# Mutating a nanobody against a SpoVT-AbrB domain protein

The target, a SpoVT-AbrB domain-containing protein from Thermoproteaceae: MRRRGAVGFLVTELPYRVKVYSNFQVLIPASLVRALDIVNLRYVNITFRFNGVTETIEGARLLRTRHTDSRQFTIPKELREKYGIRPGDYIEIISIKPL

The starting nanobody (VHH): QVQLVESGGGLVQAGGSLRLSCAASGRILGIENMGWYRQAPGKQRELVAAITDEGSTGYGDFVKGRFTISRGNAKNTVYLQMNSLSVEDTAVYYCAAYAVVPYEDDGTLIVEKHYWGQGTQVTVSS

Co-folded model of the target and the binder:
Amino acid sequence: MRRRGAVGFLVTELPYRVKVYSNFQVLIPASLVRALDIVNLRYVNITFRFNGVTETIEGARLLRTRHTDSRQFTIPKELREKYGIRPGDYIEIISIKPL
Amino acid sequence: QVQLVESGGGLVQAGGSLRLSCAASGRILGIENMGWYRQAPGKQRELVAAITDEGSTGYGDFVKGRFTISRGNAKNTVYLQMNSLSVEDTAVYYCAAYAVVPYEDDGTLIVEKHYWGQGTQVTVSS
Repeated sequence: MRRRGAVGFLVTELPYRVKVYSNFQVLIPASLVRALDIVNLRYVNITFRFNGVTETIEGARLLRTRHTDSRQFTIPKELREKYGIRPGDYIEIISIKPL
Repeated sequence: QVQLVESGGGLVQAGGSLRLSCAASGRILGIENMGWYRQAPGKQRELVAAITDEGSTGYGDFVKGRFTISRGNAKNTVYLQMNSLSVEDTAVYYCAAYAVVPYEDDGTLIVEKHYWGQGTQVTVSS
């Protein structure tokens, strides 16, 4: 069983609880991207939970940076306003699936 | 552009205690994990303790309940309370953090990076 909380903690499975950053970015760690075998996907459907509500972002664009397999997406304005999602909140990613 | 600064190391007698501190500074959007590694001469660096943003902790097996990691009121600071020290605990202790920072200068993208402090020496005399 993998220990949580260590520096360099590897996230390899869903569901995954993750922080929302200041521009509503959500980071999918490189270890999770590789474990889910989604390195080559540019658009996905993302299902997440927030405050007991489950919602799906259809066709979420996965952005990347150089030198890392991590990916990031932005919570759409409609959804963050509808549910009151703020930077500093946490969401739980339930699934990430190809279109 | 992120710096981790350790303090609190030094010389202590066996059976004694020390408290290490680490503060992170720089353009930091968040810290996901922060903690401590140690390295004695001729040995590999090993995990001592880590704490997540939400407060979950993990310890190396050799700690055996003697050390406690905690997060300070400032989110970018962690402490390691080290009790019941023995000569086997003599090492350089490195702060480490897995931090989220702006990618390049514009900050449109973000990235997680692993940072290390320069280390603080802990020496336990018998």

The target site combined strand residues, including Arg17, Lys19, Tyr21, Leu27, Gln72 and Tyr90, with loops around Ala6 to Val11 and Leu63 to Ser70. Numbering runs sequentially along each chain and follows no antibody scheme.

Nothing was measured in a laboratory: all structures and binding outcomes were computed. Each variant was compared with the baseline, the best design up to that point.

## 1. T108Y/V111H

T108Y/V111H, in CDR3, was predicted to be neutral and was not kept. Thr108 had grazed the target's Gln25 and Gln72, whereas Tyr108 made backbone hydrogen bonds to both and packed against Asn23 and Leu63. Binder position 111 stayed peripheral. Contacts lost elsewhere may have offset the gains.

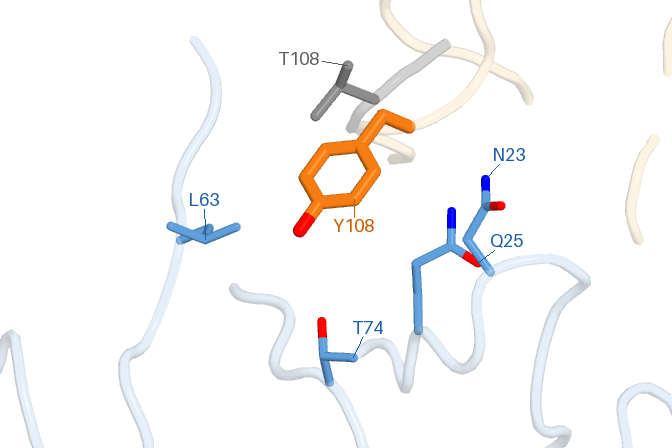
T108Y beside target Asn23, Gln25 and Leu63, with the old side chain gray, the new one orange and target residues blue. Dashes in these pictures mark polar contacts in a single prediction; the description keeps to bonds found in a majority of the models.

## 2. A96Y/E112F

A96Y/E112F left predicted binding about the same, so the baseline stood. Phe112 extended the glutamate's contact with target Leu27 to include Pro29, while Tyr96 lost alanine's faint touch on target Val7. The pose shifted without an evident net benefit.

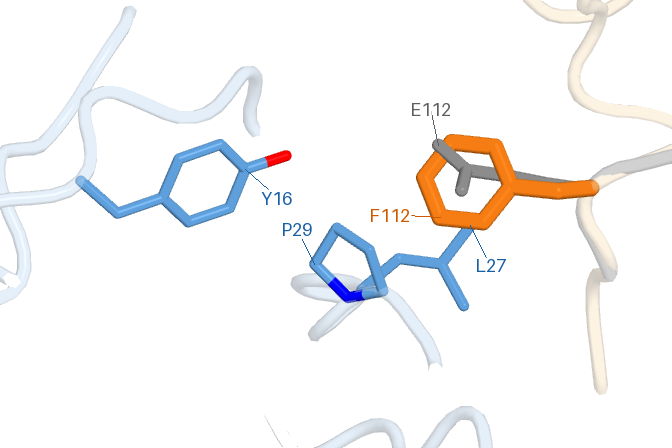
E112F near target Tyr16, Leu27 and Pro29.

## 3. A50F/I110H

The calculation strongly disfavored A50F/I110H. Ala50 had rested against target Ala6 and Val7, and Ile110 against target Tyr21, Gln25 and Leu27. The variant could not be placed reliably, so crowding by phenylalanine and poor packing by the more polar histidine remained only possibilities.

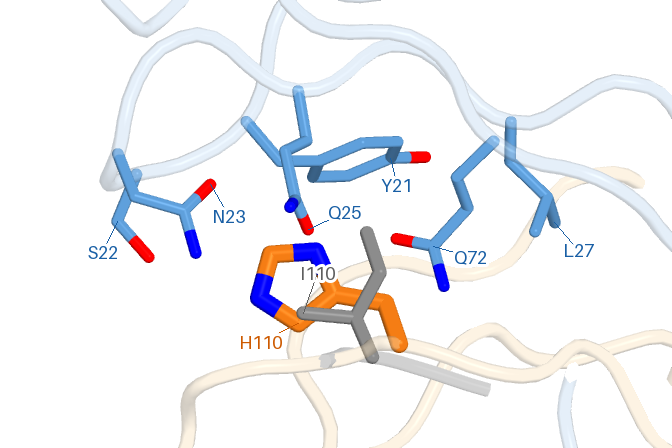
I110H among target Tyr21, Gln25, Leu27 and Gln72.

## 4. I110S/H114S

I110S/H114S was expected to be a weaker binder, and its pose was uncertain. His114 had only brushed target Val7, whereas Ile110 had packed closely and made a backbone hydrogen bond to target Gln72. Losing isoleucine's hydrophobic bulk was the likelier cause, though neither mutation was tested alone.

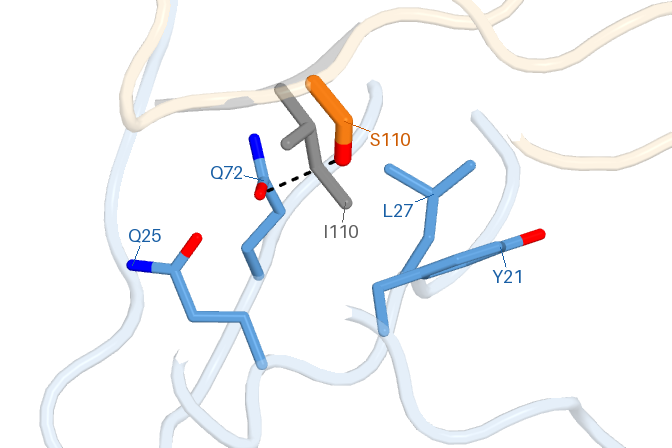
I110S with target Tyr21, Gln25, Leu27 and Gln72.

## 5. A96M/V100F

By the model, A96M/V100F was less likely to bind. Ala96 had lain at the edge of target Val7, and Val100 against target Tyr21. Either larger side chain may have lacked room, but there was no trustworthy pose to check.

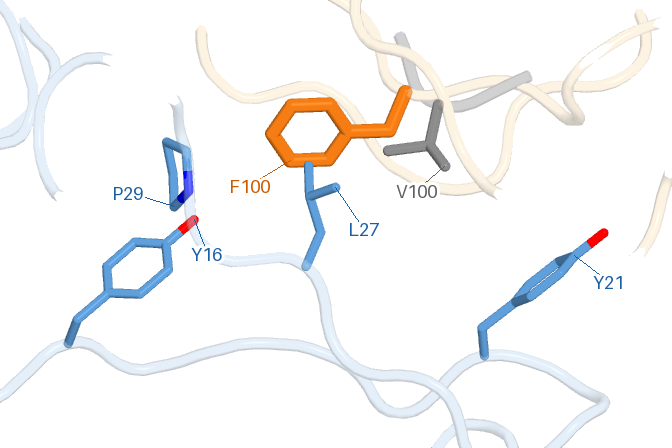
V100F near target Tyr16, Tyr21, Leu27 and Pro29.

## 6. D53W/V100M

D53W/V100M was predicted to be deleterious and yielded no dependable pose. Asp53, in CDR2, had formed a salt bridge with target Lys19 and a hydrogen bond to Tyr90. Tryptophan cannot supply that charge, although Met100 might also have disturbed the packing against target Tyr21.

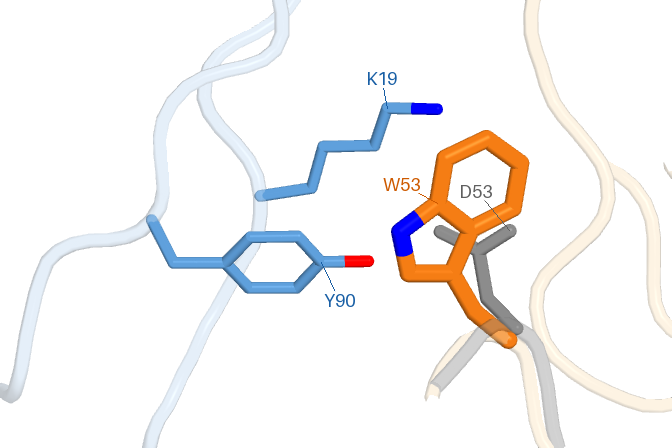
D53W laid onto the earlier design's pose, beside target Lys19 and Tyr90.

## 7. Y98I

Y98I was strongly favored by the calculation and became the baseline. Tyr98 had made no lasting contact, but Ile98 packed against target Val7, and the pose shifted. Binder Asp53 and Glu112 gained packing on target Tyr90 and Pro29, respectively. Meanwhile, binder Ala50 left target Ala6 and Val7, and binder Glu54 lost its salt bridge to target Arg17. The smaller, branched side chain probably let the surfaces settle together better.

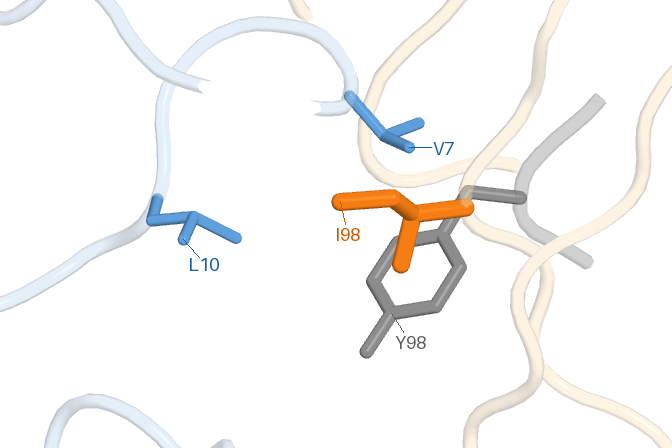
Y98I beside target Val7 and Leu10.

## 8. Y103M

Y103M was expected to bind more weakly than the new baseline. Tyr103 in CDR3 had leaned on target Thr65, while methionine found no stable partner. A flat, rigid ring may suit this loop better than a flexible chain.

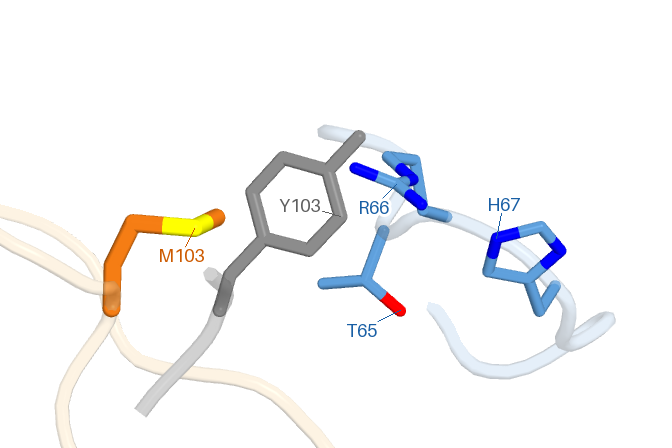
Y103M near target Thr65, Arg66 and His67.

## 9. G58Q

The calculation disfavored G58Q. Gly58 had scarcely reached target Phe9, whereas glutamine packed against Val7 and hydrogen-bonded to the Gly8 backbone in that same loop. Binder Glu54 also regained its salt bridge to target Arg17. These added contacts did not explain the result.

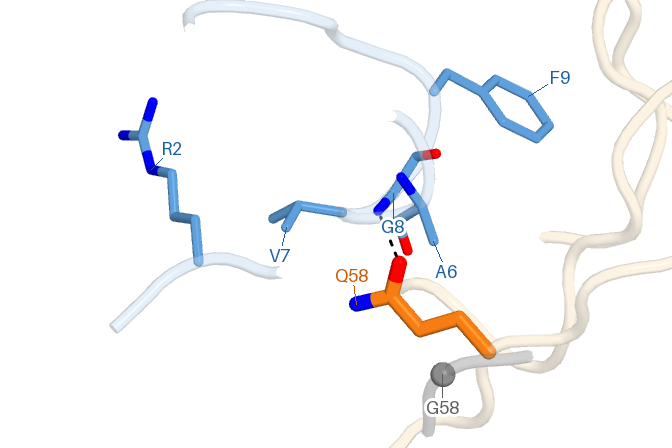
G58Q alongside target Val7, Gly8 and Phe9.

## 10. H114F

H114F made binding less likely, by the model. In this baseline His114 packed against target Val7, and phenylalanine failed to hold that contact despite being more hydrophobic. A new salt bridge from binder Asp105 to target Arg66 apparently did not compensate.

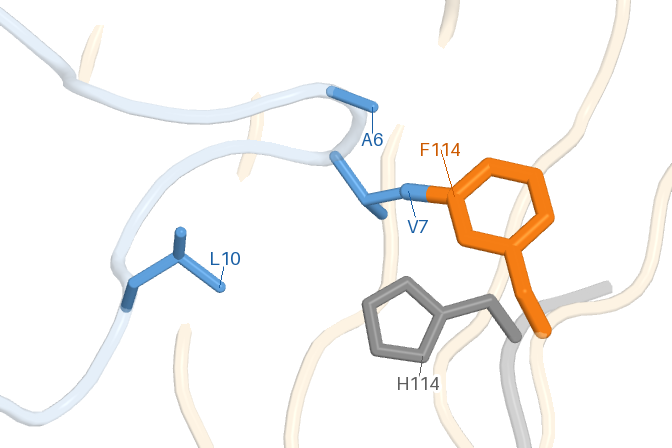
H114F with target Ala6, Val7 and Leu10.

## 11. L29E/Y103R

L29E/Y103R was predicted to be highly deleterious, with no well-defined complex. Leu29 in CDR1 had packed against target Tyr21, and Tyr103 against target Thr65. Both mutations put a charge at a packing position, and either could have been responsible.

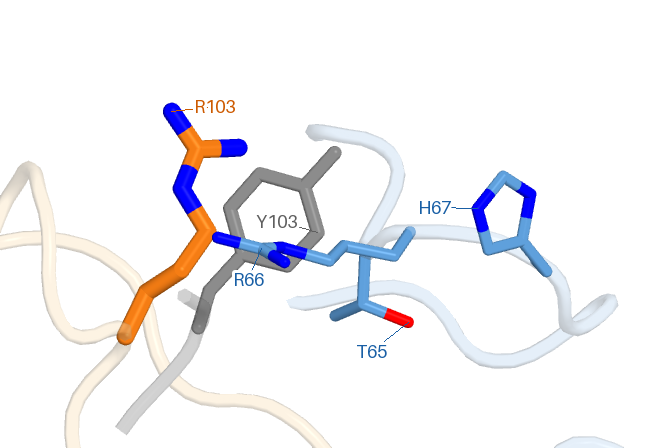
Y103R near target Thr65, Arg66 and His67.

## 12. E32I/T108S

E32I/T108S was predicted to be beneficial, and both mutations joined Y98I in the baseline. Glu32 had only skimmed target Tyr16, Leu27 and Pro29, whereas Ile32 packed against Pro29. Ser108 kept threonine's backbone hydrogen bond to target Gln25. Elsewhere, binder Leu47 met target Gly8 and binder Leu109 left target Leu63. Replacing a charge beside a hydrophobic patch plausibly helped, but the two mutations were never separated.

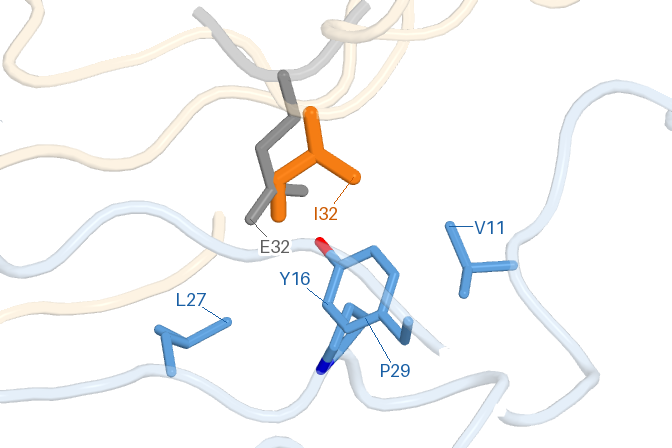
E32I among target Val11, Tyr16, Leu27 and Pro29.

## 13. G30M

G30M was expected to be a much weaker binder. Methionine turned glycine's marginal contact with target Tyr21 into packing, but the pose moved. Binder Leu47 lost target Gly8, binder Ile98 lost target Phe9, and binder Tyr103 lost its hydrogen bond to the target's Arg66 backbone. The local gain seemingly came at the expense of the wider fit.

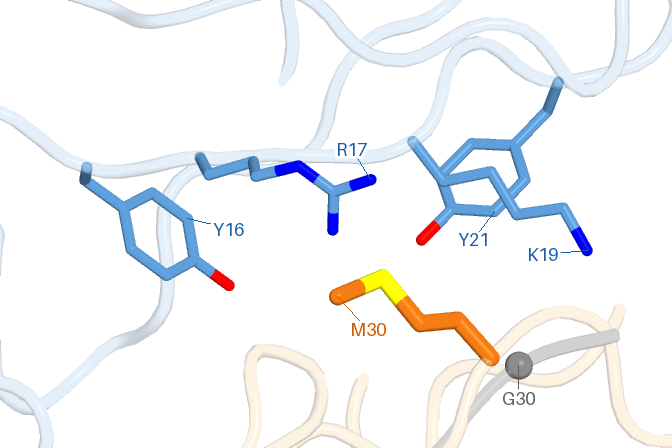
G30M beside target Tyr16, Arg17, Lys19 and Tyr21.

## 14. Y103D

Y103D was heavily disfavored by the calculation. Tyrosine had packed against target Thr65 and hydrogen-bonded to the Arg66 backbone, and aspartate did neither. Its negative charge might seem suited to a nearby arginine, but the side chain was probably too short to engage the loop.

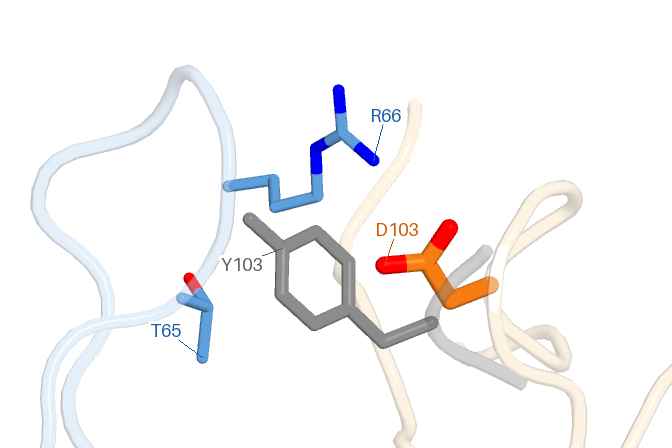
Y103D with target Thr65 and Arg66.

## 15. G30Y

By the model, G30Y was far less likely to bind. Where glycine had merely grazed target Tyr21, tyrosine packed against it and against Lys19 and Tyr90. However, binder Leu29 lost its backbone hydrogen bond to target Lys19. Together with G30M, this suggested that CDR1 needed glycine's small size or backbone freedom.

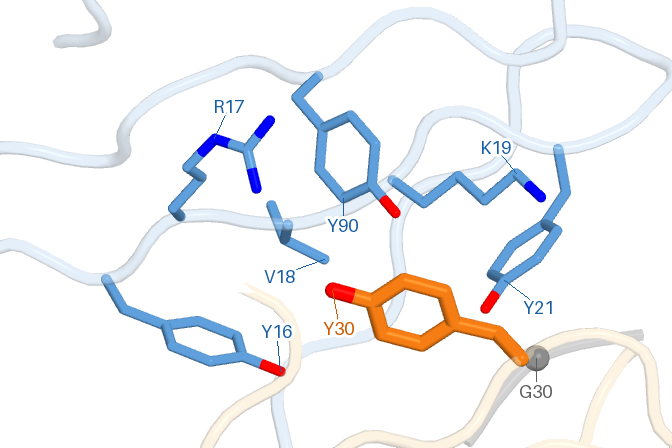
G30Y among target Lys19, Tyr21 and Tyr90.

## 16. L109Y

The prediction for L109Y was deleterious. Leucine had sat against target Thr65 and Gln72, which tyrosine touched only lightly, and binder Tyr103 lost its hydrogen bond to the target's Arg66 backbone. The larger ring may have unsettled this stretch of CDR3.

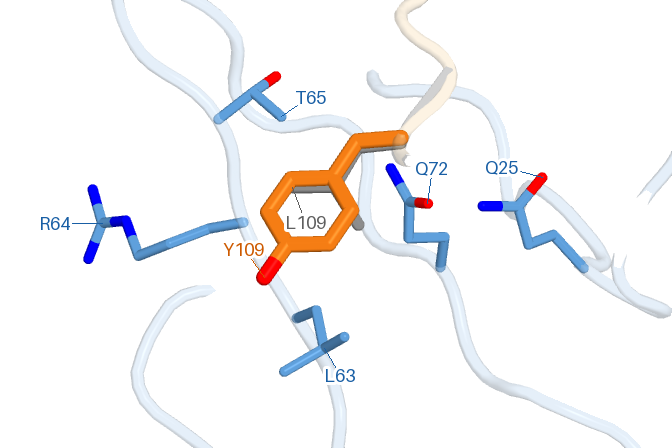
L109Y near target Gln25, Leu63, Thr65 and Gln72.

## 17. E54F/G107P

E54F/G107P was expected to be a stronger binder and became the baseline. Glu54 had packed against target Arg17 without a salt bridge, and Phe54 covered both Arg17 and Tyr90. Neither glycine nor proline at binder position 107 made steady contact. Aromatic packing, a stiffer CDR3 or both could have contributed.

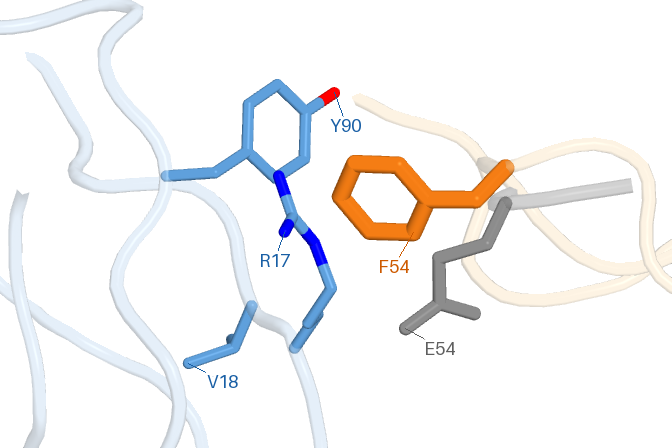
E54F beside target Arg17, Val18 and Tyr90.

## 18. I98F/Y103S

The calculation sharply disfavored I98F/Y103S. Ile98 had packed against target Phe9 and Leu10, but phenylalanine retained only Phe9. Ser103 hardly reached target Thr65 and lacked tyrosine's hydrogen bond to the Arg66 backbone. Both losses agreed with earlier variants at these positions, though their shares were unknown.

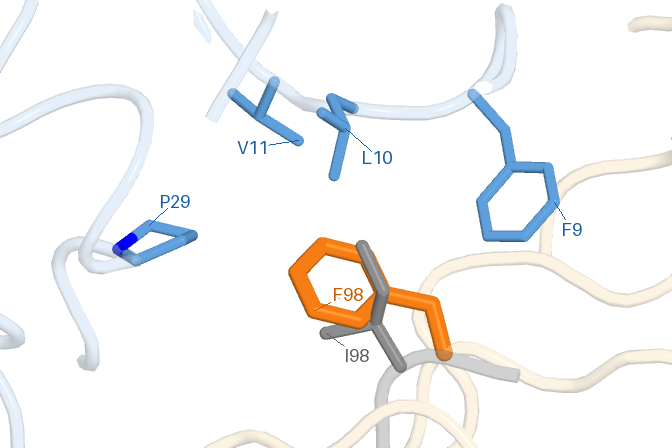
I98F with target Phe9, Leu10, Val11 and Pro29.

## The resulting design and its interface

Variant 17 was the best overall. It carried E32I/E54F/Y98I/G107P/T108S, had a confidently modelled interface and was predicted to be far better than the start.

Its sequence: QVQLVESGGGLVQAGGSLRLSCAASGRILGIINMGWYRQAPGKQRELVAAITDFGSTGYGDFVKGRFTISRGNAKNTVYLQMNSLSVEDTAVYYCAAIAVVPYEDDPSLIVEKHYWGQGTQVTVSS

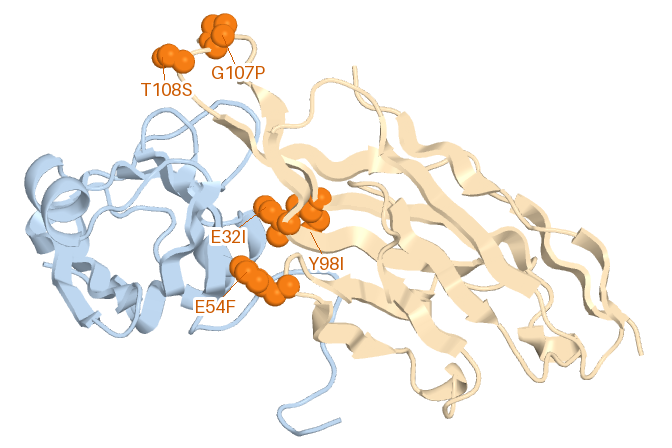
The final complex, with the target pale blue, the binder pale orange and side chains that differ from the start as orange spheres.

The predictions favored an interface carried largely by CDR3. Binder Leu29, Val100 and Ile110 supplied aliphatic packing around target Tyr21, while binder Ser108 and Ile110 made backbone hydrogen bonds to target Asn23, Gln25 and Gln72. The clearest single preference was for isoleucine over tyrosine at binder position 98, which finally lay against target Phe9 and Leu10. Tyrosine was preferred at binder position 103, reaching target Thr65 and the Arg66 backbone, and leucine at binder position 109.

With less certainty, because the mutations came in pairs, the predictions favored binder Ile32 near target Pro29, and binder Asp53 and Phe54 beside target Tyr90. They argued against bulk at binder Gly30, glutamine at position 58, phenylalanine at 114, and polar or charged replacements for binder Leu29 and Ile110. Extra contacts alone were a poor guide, especially when they cost hydrogen bonds elsewhere.